# Reading a minibinder's interface with NodS

Target, nodulation protein S (NodS) from Legionella: MRNKEADFFEAMYKKDPDPWKFASSEYELNRYKQIYNALNYKYYDLILEPACSIGVLTEQLSTLANSVKAFDISSRAVSLATKRCAHLSNVSISCNSIEDYSIERNADLIILSEIGYYFDSKRWRKIVTHLIEKSPKSTIFLASHWLGYSQDHNISGDEVHLIIHSINELSFEYGERNANFRIDRWKKK

Starting minibinder, 66 residues: MKEKYEEKLEEFGENFDSFSDEEQIEQAEDIYDLLKDWVENADDLSDDEKSESYRLFKFKMLKLFS

Structure prediction before any mutation:
Amino acid sequence: MRNKEADFFEAMYKKDPDPWKFASSEYELNRYKQIYNALNYKYYDLILEPACSIGVLTEQLSTLANSVKAFDISSRAVSLATKRCAHLSNVSISCNSIEDYSIERNADLIILSEIGYYFDSKRWRKIVTHLIEKSPKSTIFLASHWLGYSQDHNISGDEVHLIIHSINELSFEYGERNANFRIDRWKKK
Amino acid sequence: MKEKYEEKLEEFGENFDSFSDEEQIEQAEDIYDLLKDWVENADDLSDDEKSESYRLFKFKMLKLFS
Repeated sequence: MRNKEADFFEAMYKKDPDPWKFASSEYELNRYKQIYNALNYKYYDLILEPACSIGVLTEQLSTLANSVKAFDISSRAVSLATKRCAHLSNVSISCNSIEDYSIERNADLIILSEIGYYFDSKRWRKIVTHLIEKSPKSTIFLASHWLGYSQDHNISGDEVHLIIHSINELSFEYGERNANFRIDRWKKK
Repeated sequence: MKEKYEEKLEEFGENFDSFSDEEQIEQAEDIYDLLKDWVENADDLSDDEKSESYRLFKFKMLKLFS
């Protein structure tokens, strides 16, 4: 799909392969380390990572699973992530929207990182409910979101996590929070 | 540098629809250069504040180009 947003992404990634500093910022690297530490208590069969951007977290997740399936709505981000992960035989990356993604193979871990506040509460609940309904018992869900304020967000990072937490099929397992981001993990009952 | 970046970003947001599609992209690229000049040369910003600055730029642009 070609539109103003896609043209903007293409231009920015052409100008800078890491324009948001996901690969180099100390903040993001620390957040990824905390996500990894929340997950490395087990080894997974298939990890699903929506909104993988340029694949920095994806590459780290590949050490925890037999397979990682990641996707992003930006075809340029997908191209960069594919290049970053090219040395990994267990990673596949595709161009998809989380709203219309069809799960073809059951994941035992689903990552929801820095994605929820782009949706209003009704759309986010629909997305999360669908993912949970399509997932087998014992699937792990991990979410991590920035907690700062932006007038350009539809819901806050805390509201993103509250919506996930409200879903009765999930059992809360672990959470951590600081001034800048939070991480929560659940298991499907 | 911060003031220059913020002024250009605000002006761009207020006048976004008055620019051609090509000008919108060129302006966004120029404003990104101002952001980098400020953030990467600031000695009063923590790593968290630098990351926040890039994130806020991204959010603003995605809203404008939506």

The binder's second and third helices lie against a NodS surface that mixes aromatic side chains, including Phe8, Trp20, Tyr27 and Trp146, with charged ones. All structures and binding outcomes here are computed by a predictive model, with nothing measured in an assay.

Each step mutates the running best and is compared with it. Mutated residues are the binder's; the residues they touch are the target's.

## Helix 3, Trp20 and Trp146

Step 1. Asp48 hydrogen-bonds to Asn180, and Lys58 rests on Trp20. Does D48E + K58F help or harm binding?

Prediction: It harms it greatly. The model cannot place the binder reliably, so contacts offer no explanation.

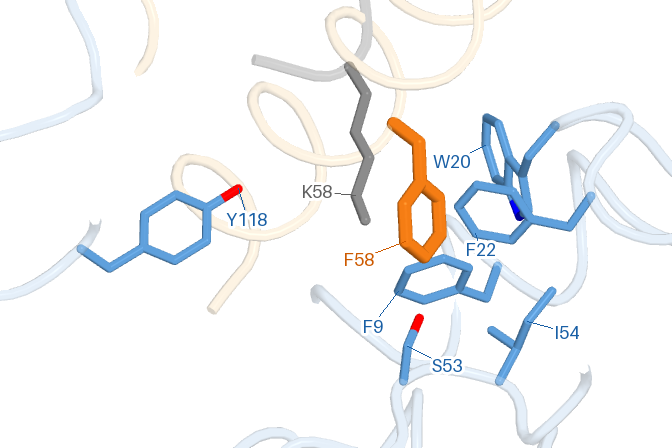
K58F near target Phe9, Trp20 and Tyr118, with the old side chain gray, the new one orange and target residues blue. In every panel, a dashed line is a polar contact in that particular model; only those that persist from model to model count as bonds in the text.

Step 2. Asp47 lies against the like-charged Glu26, Asp48 bonds to Asn180, and Leu56 touches Ser150. Should we expect D47A + D48P + L56Q to boost binding?

Prediction: No, expect a decline. Ala47 grazes Tyr27, Pro48 leans on it, and Gln56 meets Trp146, which binder Phe59 leaves. Losing that aromatic contact and the Asn180 bond may outweigh the relief from charge repulsion.

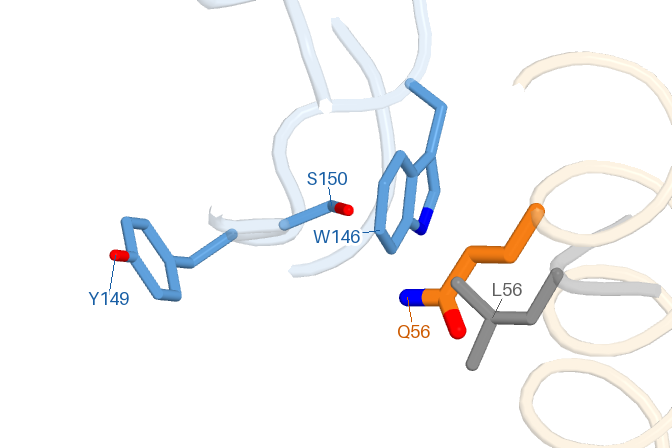
L56Q beside target Trp146, Tyr149 and Ser150.

Step 3. Leu56 contacts Ser150, Phe57 contacts Trp20, and Lys63 contacts Asp152. Does L56W + F57I + K63R weaken the interaction?

Prediction: Yes, severely. No dependable binding arrangement emerges, leaving the cause unknown.

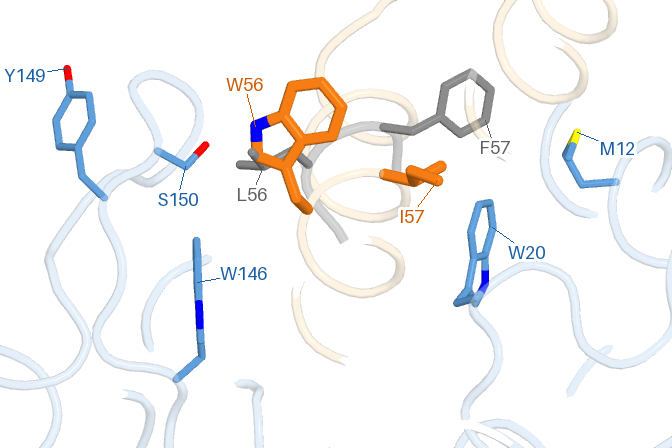
L56W + F57I overlaid on the earlier pose, near target Trp20, Trp146 and Ser150.

Step 4. Asp47 adjoins Glu26, Arg55 forms a salt bridge with Glu28 and lies on Trp146, and Lys60 brushes Gln151 and Asp152. Is D47G + R55Y + K60N likely to hurt the interaction?

Prediction: Yes, badly. The binder's placement becomes uncertain. Glycine can destabilize a helix, but no single mutation can be blamed.

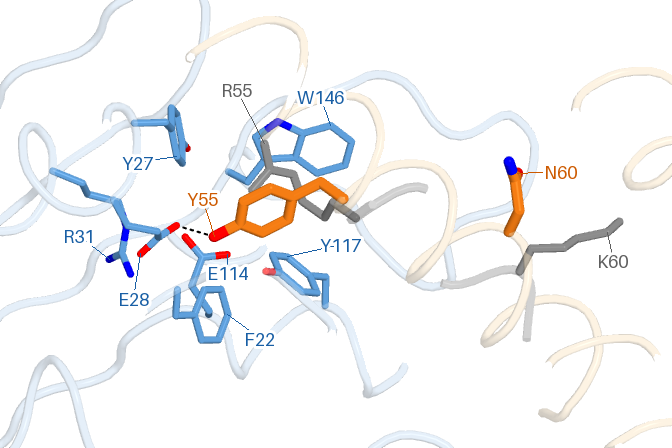
R55Y + K60N with target Tyr27, Glu28 and Trp146.

## Around the target's first helix

Step 5. Asp47 sits by Glu26, while Phe65 covers Lys4 and Phe8 and makes a backbone hydrogen bond with Glu5. Will D47H + F65V help or harm?

Prediction: It does considerable harm. The modelled complex is too uncertain to show why.

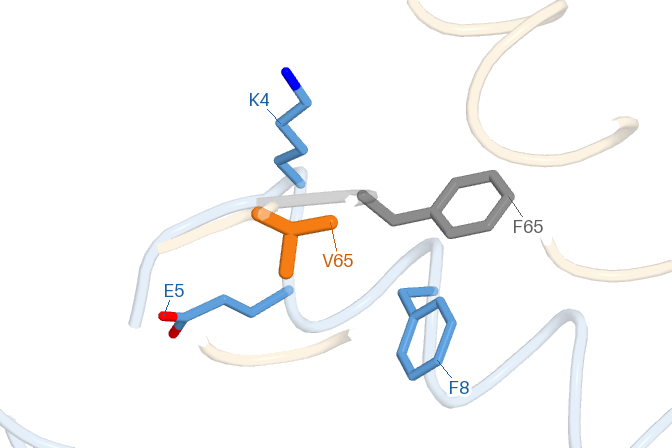
F65V beside target Lys4, Glu5 and Phe8.

Step 6. Tyr32 lies on Met12, Lys15 and Pro19, hydrogen-bonding to Asp16 and the Pro19 backbone. Glu52 touches Trp146, and Phe65 touches Lys4, Glu5 and Phe8. Is a boost likely from Y32F + E52S + F65L?

Prediction: No, binding should fall. All three replacements keep their packing partners, but Phe32 lacks the hydroxyl for tyrosine's two hydrogen bonds, and Leu65 loses the backbone bond to Glu5. Those missing bonds plausibly explain the decline. The starting design remains the running best.

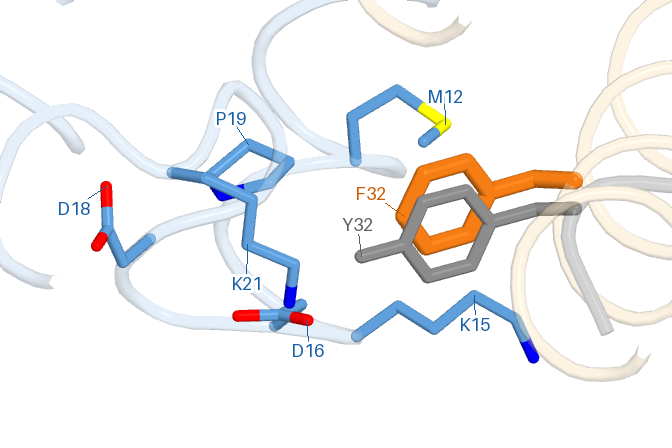
Y32F among target Met12, Lys15, Asp16 and Pro19.

## The surface around Tyr27

Step 7. Ser51 touches Tyr27, Phe57 rests on Trp20, and Lys60 only skims Gln151 and Asp152. Does S51Q + F57Y + K60R loosen the interaction?

Prediction: No, it tightens, and all three mutations carry forward. Gln51 keeps Tyr27 and hydrogen-bonds to Ser25 and the Trp20 backbone. Tyr57 spans Met12 and Trp20, Arg60 forms a salt bridge with Asp152, and binder Arg55 gains a hydrogen bond to Tyr117. Longer side chains seem to reach partners previously missed, though their shares of the gain cannot be separated.

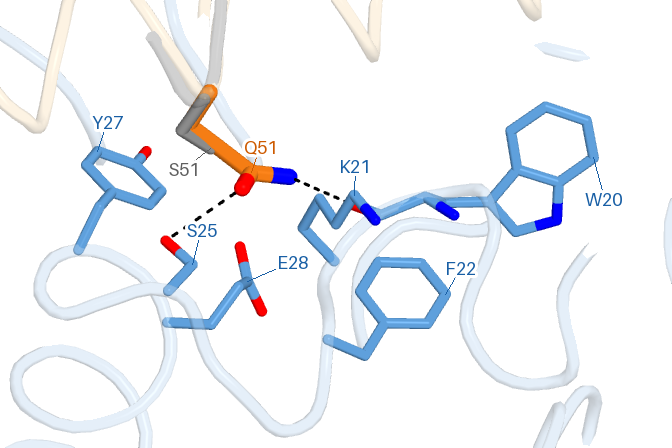
S51Q with target Trp20, Ser25 and Tyr27.

Step 8. The binder's Glu26 has no lasting target contact. Arg55 now pairs with Glu28 and Glu114, hydrogen-bonds to Tyr117 and lies on Trp146. Might E26Q + R55Y hurt binding?

Prediction: No, it should help, and both join the running best. Gln26 stays out of contact. Tyr55 nestles against Tyr27 and Trp146 and hydrogen-bonds to Glu28, while binder Leu56 gains Trp146. A ring with a hydroxyl appears to suit this aromatic patch with its acidic edge. R55Y also featured in step 4, so that loss probably reflects its companion mutations or the earlier background.

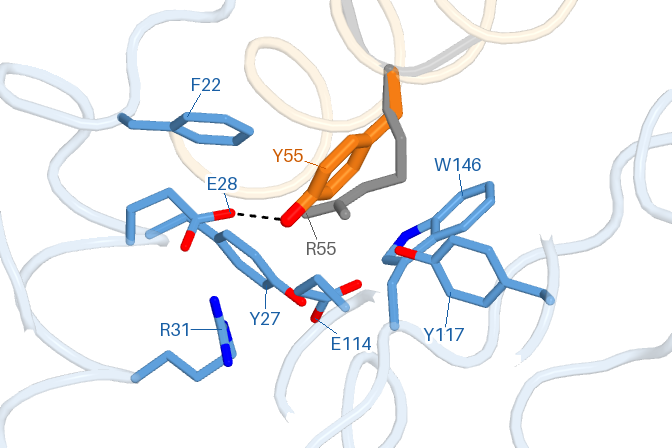
R55Y among target Tyr27, Glu28, Glu114 and Trp146.

Step 9. Glu52 lies against Trp146, and Leu62 against Phe8, Phe9 and Tyr118. Does E52A + L62I help or harm?

Prediction: It helps, and both are kept. Ala52 still touches Trp146, Ile62 retains Phe9 and Tyr118 but leaves Phe8, and binder Tyr55 adds Phe22. Small, helix-favoring alanine may suit the tryptophan better than a charged group, though the contacts alone do not settle it.

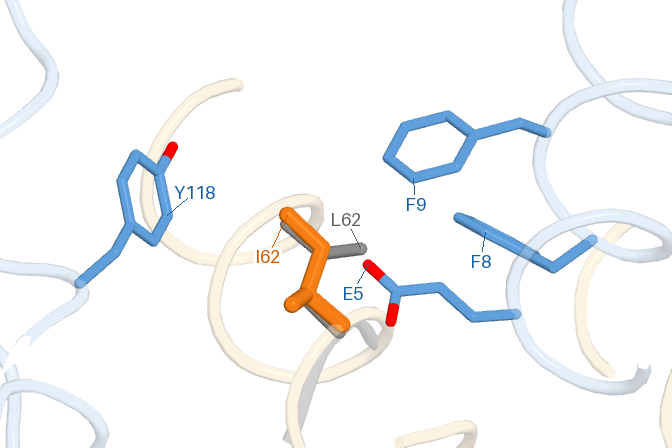
L62I near target Phe8, Phe9 and Tyr118.

Step 10. Glu6, in helix 1, has no persistent target partner, and Tyr54 leans on Lys21. Should we expect stronger binding from E6L + Y54R?

Prediction: No, expect a steep decline. Leu6 also lacks a partner, and Arg54 only grazes Trp20. The binder shifts, and its Lys36 loses the salt bridge to Asp16. A positive charge introduced near Lys21 may drive the move.

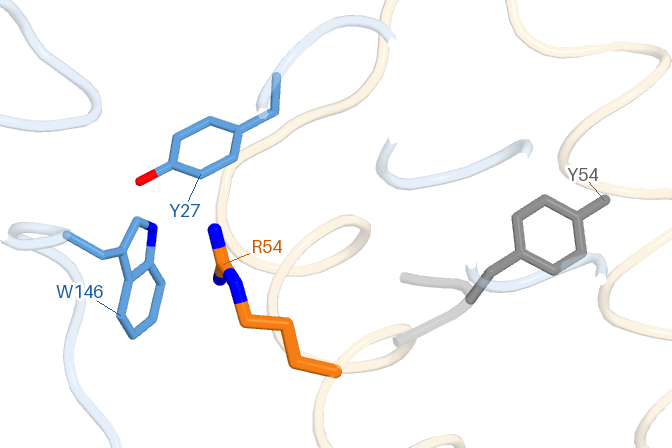
Y54R with the old binder overlaid on the new pose, near target Tyr27 and Trp146.

## Tyr118 and the Asp152 loop

Step 11. Lys58 rests on Trp20, and Phe59 sits among Tyr117, Tyr118, Trp146, Ser150 and His153. Does K58N + F59E weaken the interaction?

Prediction: Yes, sharply. Asn58 keeps Trp20. Glu59 hydrogen-bonds to Ser150 and His153 but loses Tyr117 and Trp146, and binder Tyr55 leaves Tyr27. The new bonds probably cannot repay replacing a ring with a charge in an aromatic pocket.

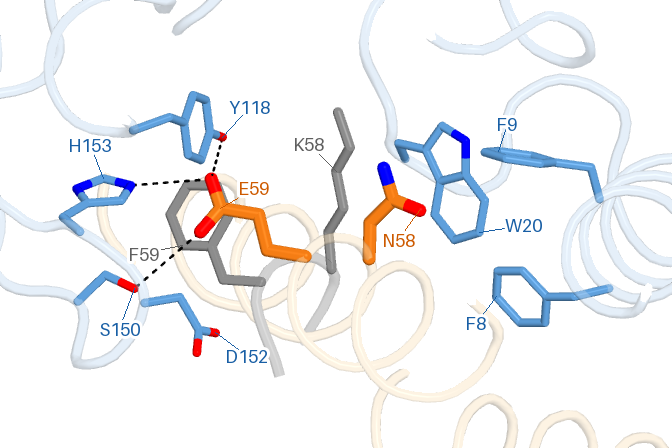
K58N + F59E near target Trp20, Tyr118, Ser150 and His153.

Step 12. Asp48 touches Tyr27 and bonds to Asn180, Arg60 pairs with Asp152, and Phe65 contacts Lys4, Glu5 and Phe8. Is D48P + R60L + F65I likely to hurt?

Prediction: Yes, a great deal. No trustworthy pose results. Leucine cannot form arginine's salt bridge, but that is only one possible cause.

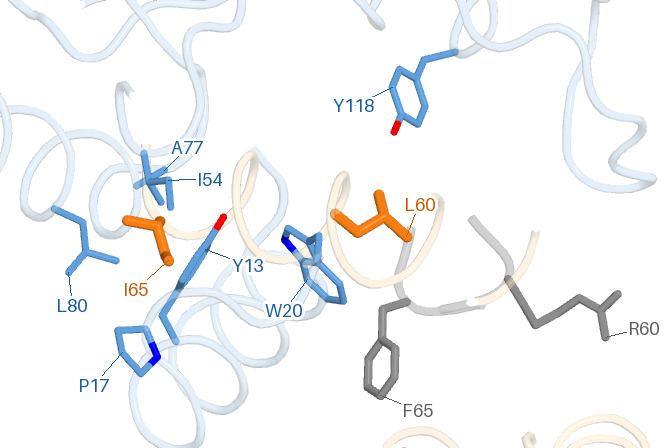
R60L + F65I overlaid on the earlier pose, with target Tyr13, Trp20 and Tyr118 drawn.

Step 13. Tyr57 spans Met12 and Trp20, and Lys63 lies against Asp152. Will Y57M + K63E help or harm?

Prediction: It harms binding substantially. Met57 reaches only Trp20, Glu63 puts a negative charge beside Asp152, and binder Phe59 loses Ser150. Repulsion and thinner packing are both plausible causes.

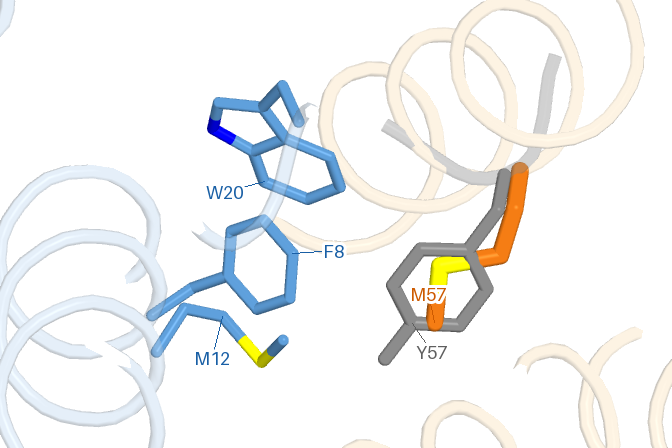
Y57M beside target Phe8, Met12 and Trp20.

Step 14. Ile25 touches Asp7 and Phe8, and Phe59 fills the pocket by Tyr117, Tyr118 and Trp146. Can we expect a boost from I25V + F59M?

Prediction: No, expect a large drop. Val25 merely brushes Ala11. Met59 touches Tyr118, Asp152 and His153 but, like Glu59, misses Tyr117 and Trp146. This suggests the pocket needs a ring's shape as well as hydrophobicity, although the shorter valine may contribute.

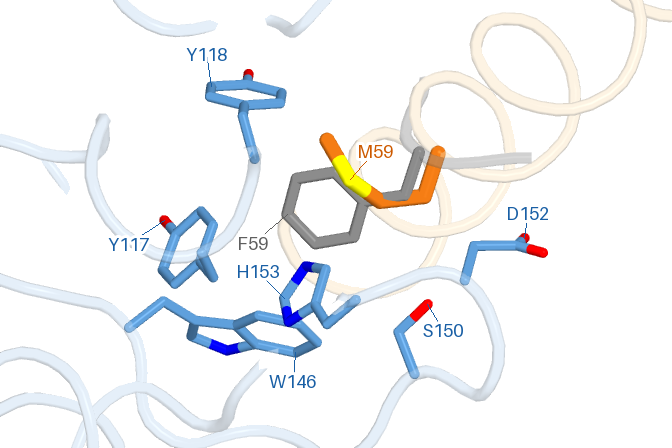
F59M among target Tyr117, Tyr118, Trp146 and His153.

## Helix 2, Lys4 and Lys15

Step 15. Asp21 forms a salt bridge with Lys4, and Glu29 lies against Lys15. Does D21E + E29R weaken binding?

Prediction: Yes, markedly. Glu21 loses the bridge and approaches Asp7, Arg29 sits against Lys15, and binder Ile25 leaves Phe8. Two new like-charge pairings probably account for much of the loss.

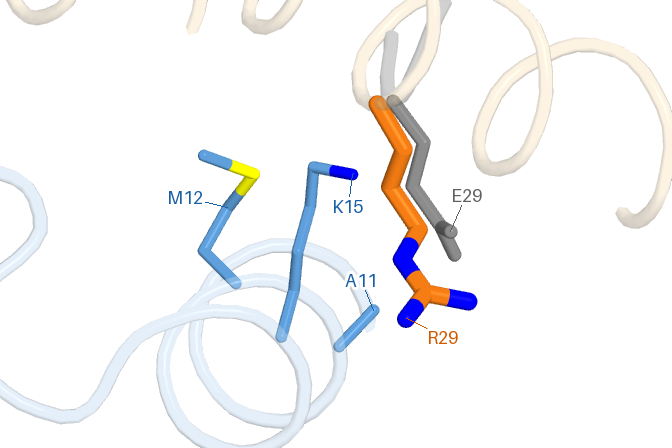
E29R near target Ala11, Met12 and Lys15.

## The whole interface

The best design comes from step 9 and carries E26Q + S51Q + E52A + R55Y + F57Y + K60R + L62I. It is predicted to bind far better than the start, with a confidently modelled interface.

Final sequence: MKEKYEEKLEEFGENFDSFSDEEQIQQAEDIYDLLKDWVENADDLSDDEKQASYYLYKFRMIKLFS

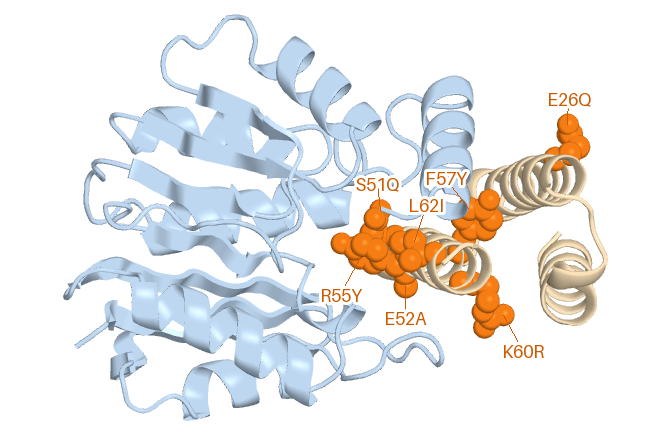
The final complex, with the target pale blue, the binder pale orange and side chains that differ from the start as orange spheres.

Because mutations came in groups, preferences at single positions are inferences. The predictions favor an aromatic core on helix 3: Phe59 in the Tyr117, Tyr118 and Trp146 pocket, Tyr55 against Tyr27 and Trp146, Tyr57 across Met12 and Trp20, and Tyr54 on Lys21. They also favor nonpolar Ala52 and Ile62 alongside, with Ile25 and Phe65 covering Phe8.

Around this core, they favor polar groups that reach their partners: Tyr32 to Asp16, Asp48 to Asn180, and Gln51 to Ser25 and the Trp20 backbone. Charges should complement the target, with acidic binder residues at 21, 29 and 33 facing Lys4 and Lys15, and basic ones at 60 and 63 facing Asp152.

The predictions argue against replacing the binder's interface rings with non-aromatic side chains, removing Tyr32's hydroxyl, and adding like charges beside the target's Asp7, Lys15, Lys21 or Asp152.